# Designing a minibinder against a Pseudomonas monooxygenase family protein

A phenylalanine on one of the target's helices lies in the middle of this site, among other hydrophobic side chains, with acidic residues close by and strands alongside. The target is an antibiotic biosynthesis monooxygenase family protein from an unclassified Pseudomonas, and the binder is a 67-residue minibinder.

Target sequence: MPITAINTVAIHGIPGQAAPLHARLQQLLEVLLRHSGCATYGLIRSHEDDNTWIMTGYWYSAASLIEHLNMPCLGALFELTADRLATGLRFATYRIADSASS

Starting binder sequence: GLRRIDVEVELDDDRPRPADLWIYQRPGAPIAYYLAYIRETDEWVFGRVPADDTVDEIVELVREALQ

In silico complex, binder last:
């Protein structure tokens, strides 16, 4: 099955909270990687902005991408802001640029 | 907790667009968080509201953010 959809979540971390934030994000990644619609999911960190973390998911369908947000994982993302590990979240989705159906 | 609601958001053409709205609040907390996704435009809106805001008030905030 080809990858057809990509999502990103930018997590704006609070200075001094990198270790607990990283641990929470790694735990979330382990859950996301088990989703049957997910080909892979990664975590990157801006080299020039130590407080910005980016989660990137690669999905076999847009439907699976949206469905995963109903999992406990979206609650886990909101908990980061409620626990004062992050100040905000930014979500985005992208499609693979090819002749794949709409 | 976290809940998801099907809503409609009227954008700049006053045509209702279906959207997903997730709302998260810890019990007793004064602030709730929301995430909206409008599939037709592929747009996301994240925000915070007082916990007693209604769904209609949150939808209006989503509409304003996308203007």
């Amino acid at each position: 099955m080809p990858i057809t959809a990509i999502n990103t979540v930018a997590i704006h971390g609070i200075p001094g909270q990198a270790a607990p934030l990283h641990a929470r994000l790694q735990q979330l990644l382990e859950v996301l990687l088990r989703h049957s619609g997910c080909a892979t999911y990664g975590l990157i960190r801006s080299h020039e902005d130590d407080n910005t973390w980016i989660m990137t998911g690669y999905w076999y369908s847009a439907a699976s991408l949206i469905e995963h947000l109903n999992m406990p994982c979206l609650g886990a993302l909101f908990e980061l802001t409620a626990d004062r590990l992050a100040t905000g979240l930014r979500f985005a989705t992208y499609r693979i640029a090819d002749s794949a159906s709409s | 907790g976290l809940r998801r609601i099907d809503v409609e958001v009227e954008l700049d053409d006053d045509r209702p667009r279906p959207a997903d709205l997730w709302i998260y609040q810890r019990p007793g907390a004064p602030i709730a968080y929301y995430l909206a996704y409008i599939r037709e435009t592929d747009e996301w809106v994240f925000g915070r509201v007082p916990a007693d805001d209604t769904v209609d008030e949150i939808v209006e905030l989503v509409r304003e953010a996308l203007q």

Every structure and outcome here is a computed prediction, with no binding experiment behind it.

That phenylalanine is the target's F78. At the start, the binder lays its strands across the site, touching F78 with L2, Y24, Y33, L35 and F46. Each trial edits the working design, meaning the best binder so far.

## Trial 1: F46->Y

Does F46->Y hurt or help binding to the target?

Prediction: It helps.

In the binder's fourth strand, F46 rests against the target's F78 and L89. Tyrosine keeps both contacts and also reaches G88, while the binder's R48 loses its hydrogen bond to the backbone of target T87. An aromatic ring with a polar tip may suit this edge of the hydrophobic patch. Y46 joins the working design.

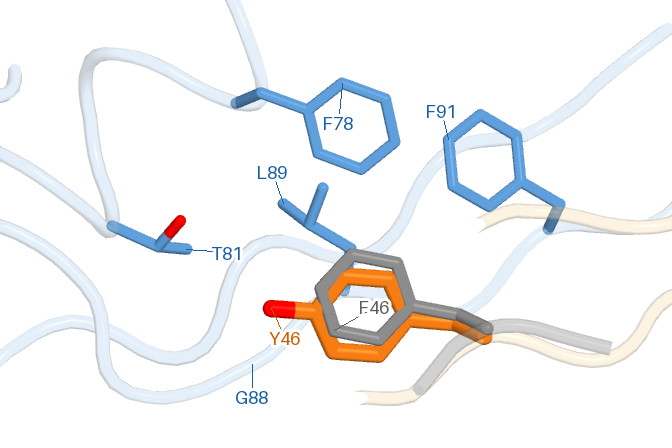
F46->Y near target F78, G88 and L89, with the old side chain gray, the new one orange and target residues blue. Dashes in these pictures mark polar contacts in a single prediction; a bond that most other predictions lack is treated as absent in the text.

## Trial 2: R26->L

Does the R26->L variant show enhanced affinity over the working design?

Prediction: No, affinity is diminished.

From a binder loop, R26 lies against the target's A82 and forms a salt bridge with D83. Leucine only grazes target E79. Binder Y46 gains a hydrogen bond to target T81, but that apparently cannot replace a positive charge beside an acidic stretch of helix. R26 stays.

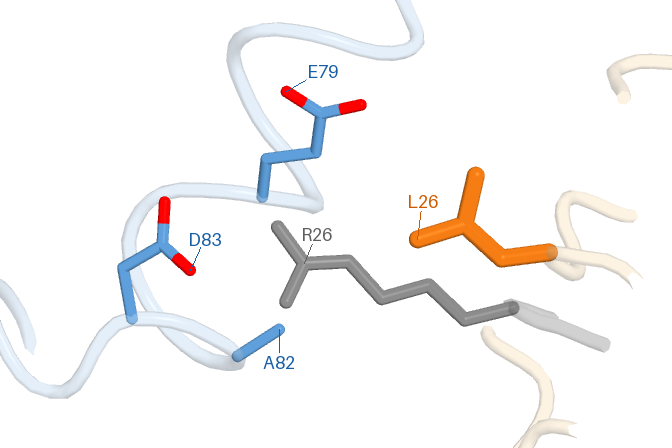
R26->L beside target E79, A82 and D83.

## Trial 3: Y24->D and W44->V

If Y24->D and W44->V were adopted, would they be worth keeping?

Prediction: No, binding declines sharply.

Binder Y24, in the second strand, covers the target's F78 and E79 and hydrogen-bonds to E79. W44, in the fourth, spans target I66, L69, F91, A92 and T93, with a hydrogen bond to T93. The variant has no reliable modelled placement. Losing large rings and putting an acid near E79 are both plausible causes, and this trial cannot separate them.

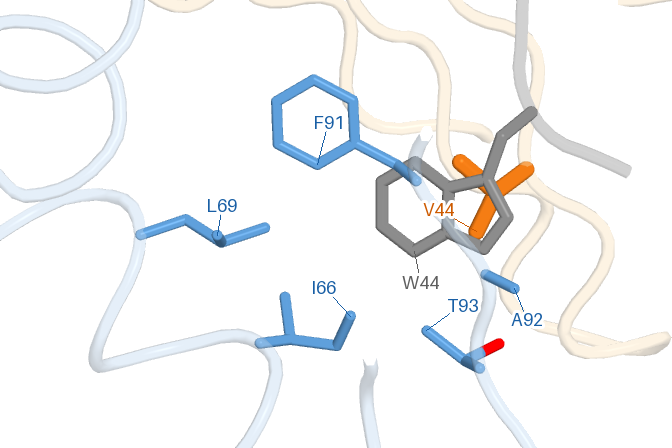
W44->V among target I66, L69, F91, A92 and T93.

## Trial 4: L35->M and Y46->F

Do L35->M and Y46->F leave the binder's affinity intact?

Prediction: No, affinity drops.

Binder L35, in the third strand, touches the target's L74 and F91, and methionine adds F78. F46 gives up target G88, and binder R48 regains its bond to target T87. Binder L2 also slips off target L74. Undoing the earlier tyrosine edit could account for the drop, so methionine's own effect remains unknown.

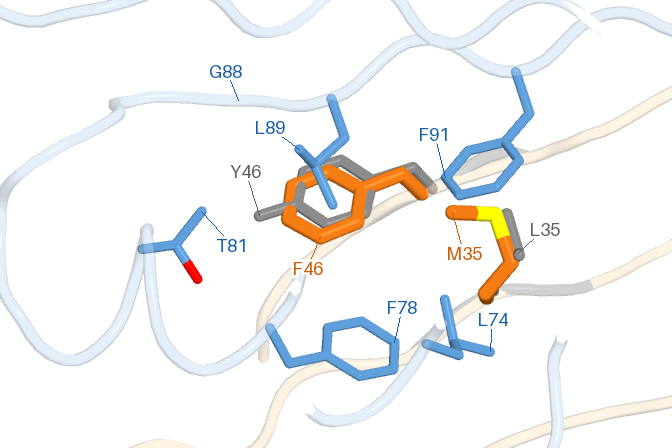
L35->M and Y46->F near target L74, F78, G88, L89 and F91.

## Trial 5: L35->H

Does the L35->H variant represent an improvement in binding?

Prediction: No, it is a large regression.

Leucine here fits against the target's L74 and F91. With histidine, no dependable binding arrangement emerges, so there are no new contacts to compare. A polar ring is probably costly to bury among these greasy side chains. The working design keeps L35.

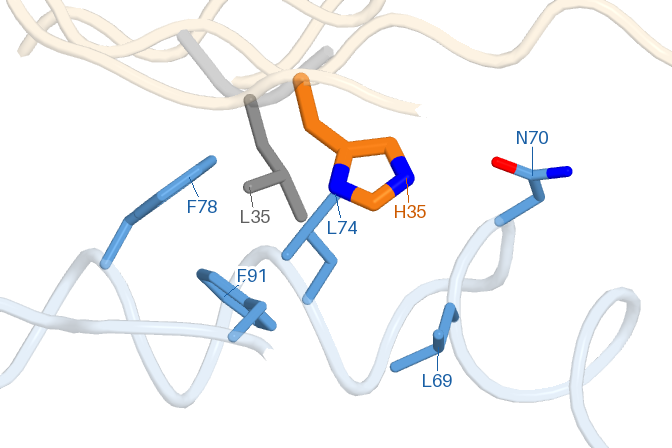
L35->H near target L74, F78 and F91.

## Trial 6: R4->Q and R26->N

Is binding impaired by R4->Q and R26->N?

Prediction: Yes, it is impaired.

Position 4, in the binder's first strand, only brushes the target's N70 as either residue. N26 makes no lasting contact, giving up arginine's hold on target A82 and D83, although binder R48 recovers its bond to target T87. The lost salt bridge is the likelier cause, given the leucine trial, but Q4 is not tested alone.

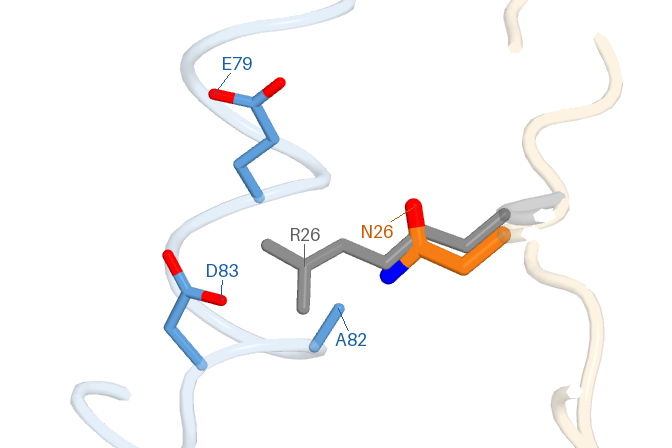
R26->N beside target E79, A82 and D83.

## Trial 7: W22->D and Y33->L

Do W22->D and Y33->L hurt or help binding?

Prediction: They hurt badly.

Binder W22, in the second strand, covers the target's I66, L69 and L74 and hydrogen-bonds to N70, whereas aspartate retains only L74. In the third strand, L33 keeps tyrosine's contacts with target F78 and T81 but misses A82. Binder R4 now touches and hydrogen-bonds to target N70. Reduced hydrophobic coverage probably outweighs that gain, with either edit or both responsible.

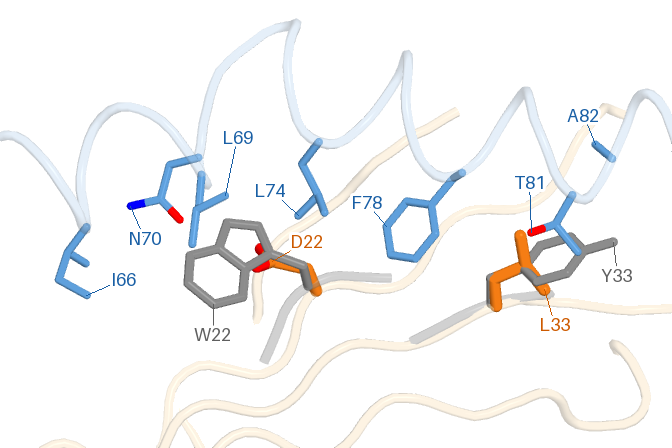
W22->D and Y33->L near target I66, L69, N70, L74, F78, T81 and A82.

## Trial 8: D20->N

Does the D20->N variant show enhanced affinity over the working design?

Prediction: No, affinity is comparable.

This position in the binder's second strand skims the target's I66 both before and after the edit. Removing the charge while keeping the shape seems to matter little at the rim of the site. The edit is not carried forward.

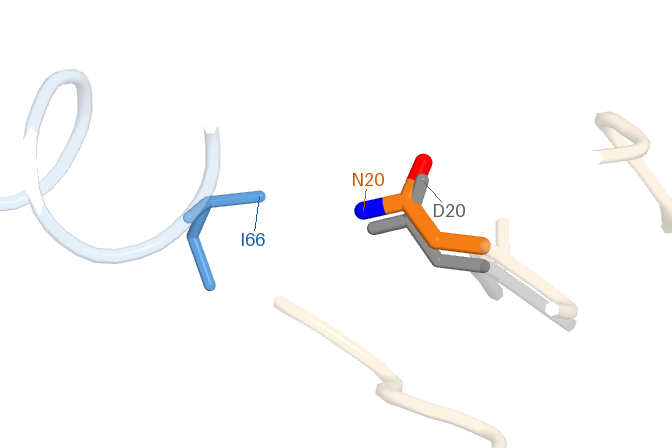
D20->N near target I66.

## Trial 9: Y46->R

If Y46->R were adopted, would it be worth keeping?

Prediction: No, binding declines steeply.

Arginine hydrogen-bonds to the backbone of the target's L89 but loses the tyrosine's packing against F78, G88 and L89. A flexible, charged side chain seems a poor substitute for a ring on this largely nonpolar surface, even with a new bond.

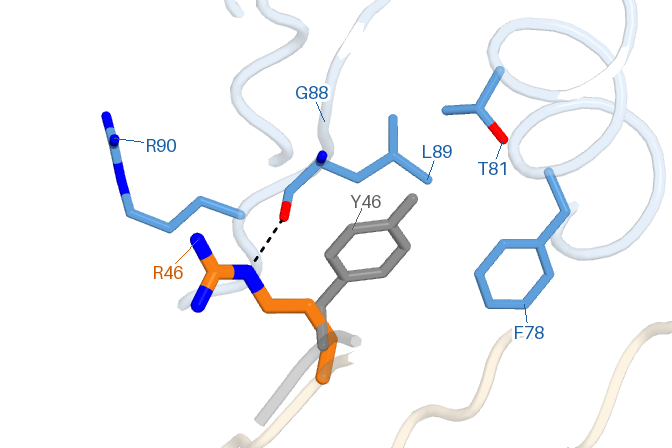
Y46->R near target F78, G88, L89 and R90.

## Trial 10: E8->F and Y37->H

Do E8->F and Y37->H leave the binder's affinity intact?

Prediction: Affinity actually increases.

Position 8, in the binder's first strand, has no consistent target contact as either residue. In the third strand, Y37 leans on the target's I66, while H37 only lightly touches I66 and T93. Binder D42 loses its hydrogen bond to target T93. These contacts do not explain the gain, and neither edit can be credited alone. Both enter the working design.

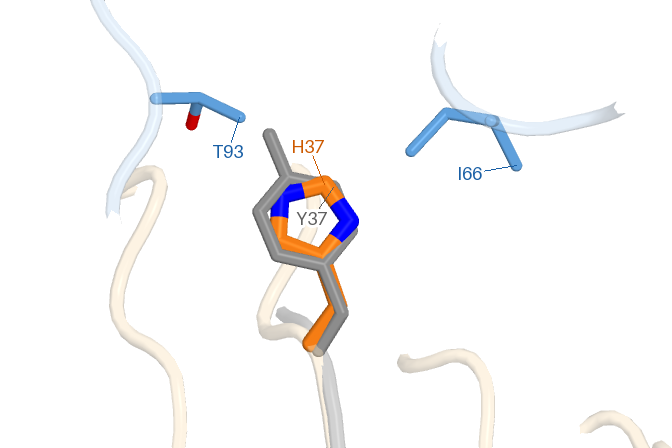
Y37->H near target I66 and T93.

## Trial 11: R26->Y and Y46->F

Does the variant with R26->Y and Y46->F represent an improvement in binding?

Prediction: No, it is a major regression.

Binder R26 now forms salt bridges with the target's E79 and D83 and touches A82. Tyrosine merely rests on E79. F46 trades target G88 for F91, and binder L2 loses target F78. The missing charge and the missing hydroxyl at position 46 may both contribute.

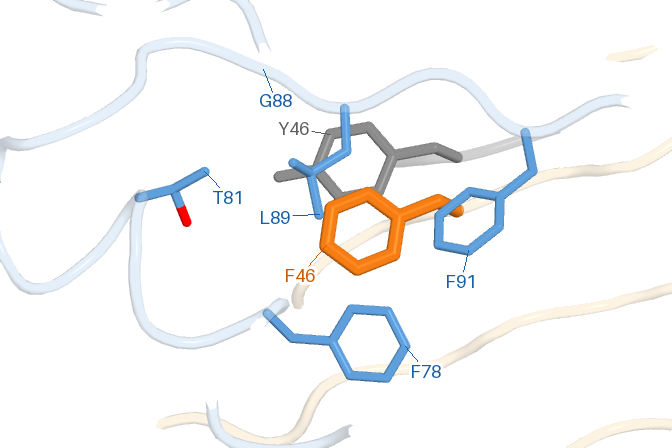
Y46->F near target F78, G88, L89 and F91.

## Trial 12: W22->Y

Is binding impaired by W22->Y?

Prediction: Yes, it is impaired.

Tyrosine keeps the target's L74 but loses I66, L69 and the hydrogen bond to N70. A new bond from binder Y46 to target T81 does not make up the difference. Being aromatic is apparently not enough here: tryptophan's broader ring system and its NH seem to fit this spot better.

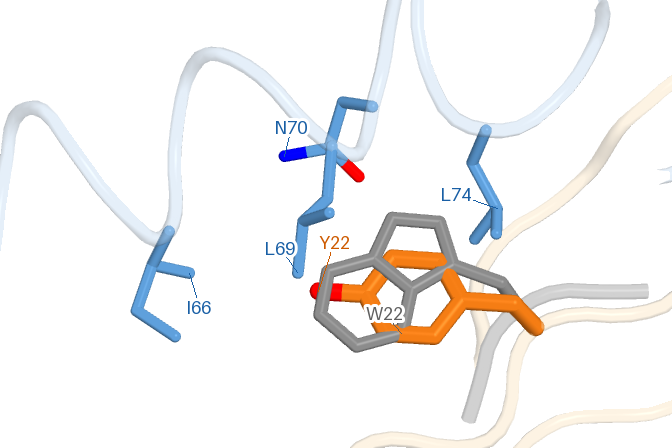
W22->Y among target I66, L69, N70 and L74.

## Trial 13: R26->G

Does R26->G hurt or help binding?

Prediction: It hurts.

Glycine has no side chain to reach the target's E79, A82 or D83, and it may also loosen the binder's loop. Binder Y46 picks up target F91 and a hydrogen bond to T81, yet the lost charge pairing again appears to count for more.

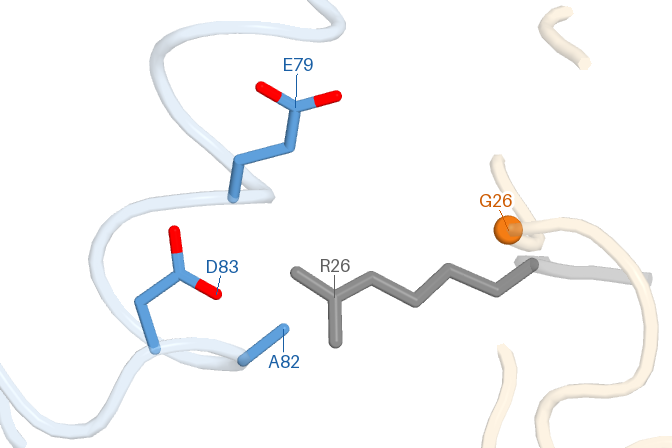
R26->G beside target E79, A82 and D83.

## Trial 14: R26->A and Y46->F

Does the variant with R26->A and Y46->F show enhanced affinity over the working design?

Prediction: No, affinity is greatly diminished.

Alanine loses the salt bridges and keeps no regular contact with the target. F46 touches target F78, G88 and L89 just as tyrosine does, and binder L35 gains F78. The drop exceeds that of the lone edits at position 26, which suggests the hydroxyl matters in a way these contacts do not show, though A26 is not tested alone.

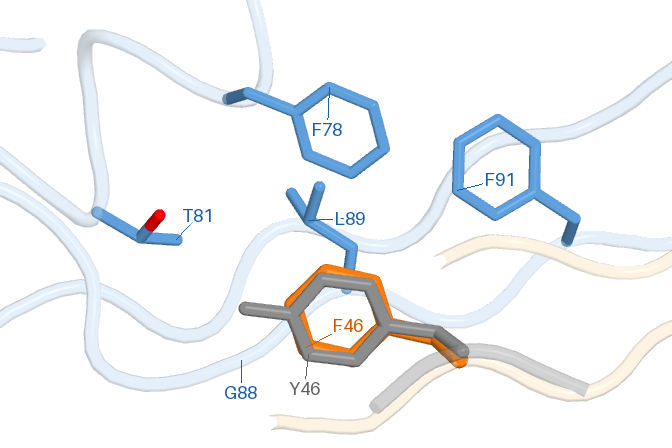
Y46->F near target F78, T81, G88 and L89.

## Trial 15: Y46->M

If Y46->M were adopted, would it be worth keeping?

Prediction: No, binding declines with it.

Methionine keeps the target's F78 and L89 but not G88, while binder H37 settles against target I66. A nonpolar chain seems to suit this surface better than arginine does, but it lacks tyrosine's flat ring and polar tip.

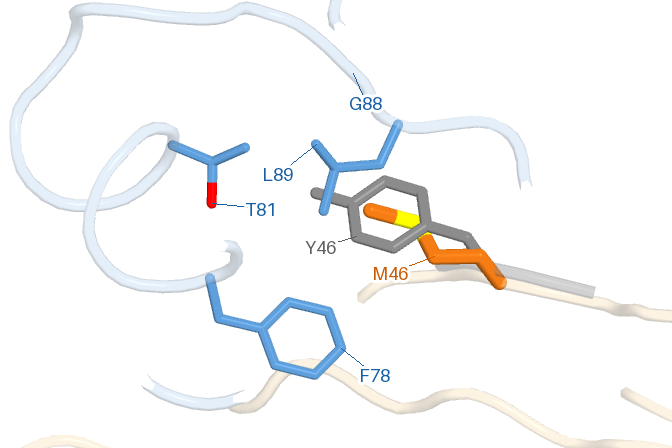
Y46->M near target F78, T81, G88 and L89.

## Trial 16: L35->S

Does L35->S leave the binder's affinity intact?

Prediction: No, affinity drops sharply.

Leucine sits against the target's L74 and F91, whereas the serine variant cannot be placed on the target with any certainty. A small polar side chain probably leaves a gap in the hydrophobic center. As with histidine, the binder's own fold could also suffer.

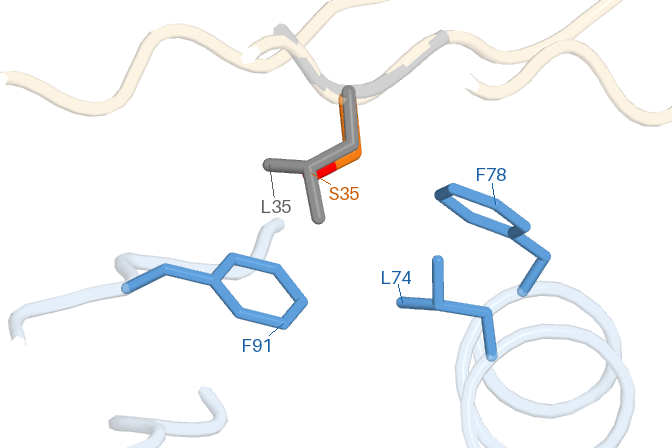
L35->S laid onto the earlier design's pose, near target L74, F78 and F91.

## The final design

The best design overall carries F46->Y, E8->F and Y37->H. It is predicted to bind far better than the starting binder, and its interface is modelled with confidence.

Final binder sequence: GLRRIDVFVELDDDRPRPADLWIYQRPGAPIAYYLAHIRETDEWVYGRVPADDTVDEIVELVREALQ

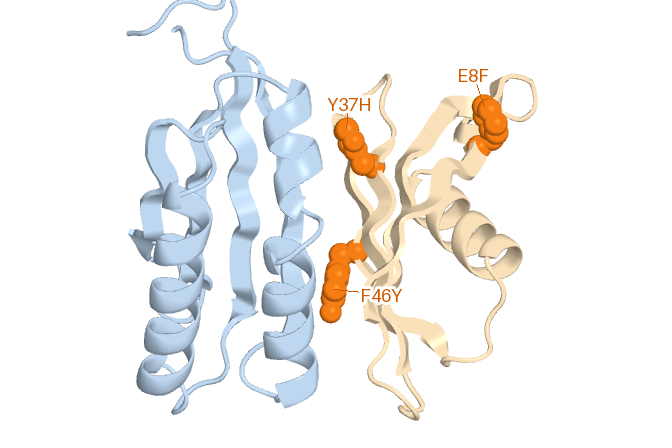
The final complex, with the target pale blue, the binder pale orange and side chains that differ from the start as orange spheres.

## What does this target want from a binder?

The predictions favor broad hydrophobic coverage of the target's helices and neighboring strands, with polar groups at the edges. On the binder, that means leucine at 35 against target L74 and F91, tryptophan at 22 over I66, L69 and L74 with a bond to N70, and tyrosine at 46 against F78, G88 and L89. Arginine at binder position 26 pairs with the target's acidic E79 and D83.

Binder Y24 and Y33 flank target F78, and W44 reaches from the helix to the strand around F91. These rings look worth keeping, though they are changed only in paired edits. Binder L2 also covers target L74 and F78 but is untested. F8 and H37 are favored as a pair, for unclear reasons.

The predictions argue against polar residues at binder position 35, smaller side chains at 22, uncharged ones at 26, and trading Y46 for phenylalanine, methionine or especially arginine. A new hydrogen bond elsewhere does not appear to repay lost packing or a lost salt bridge.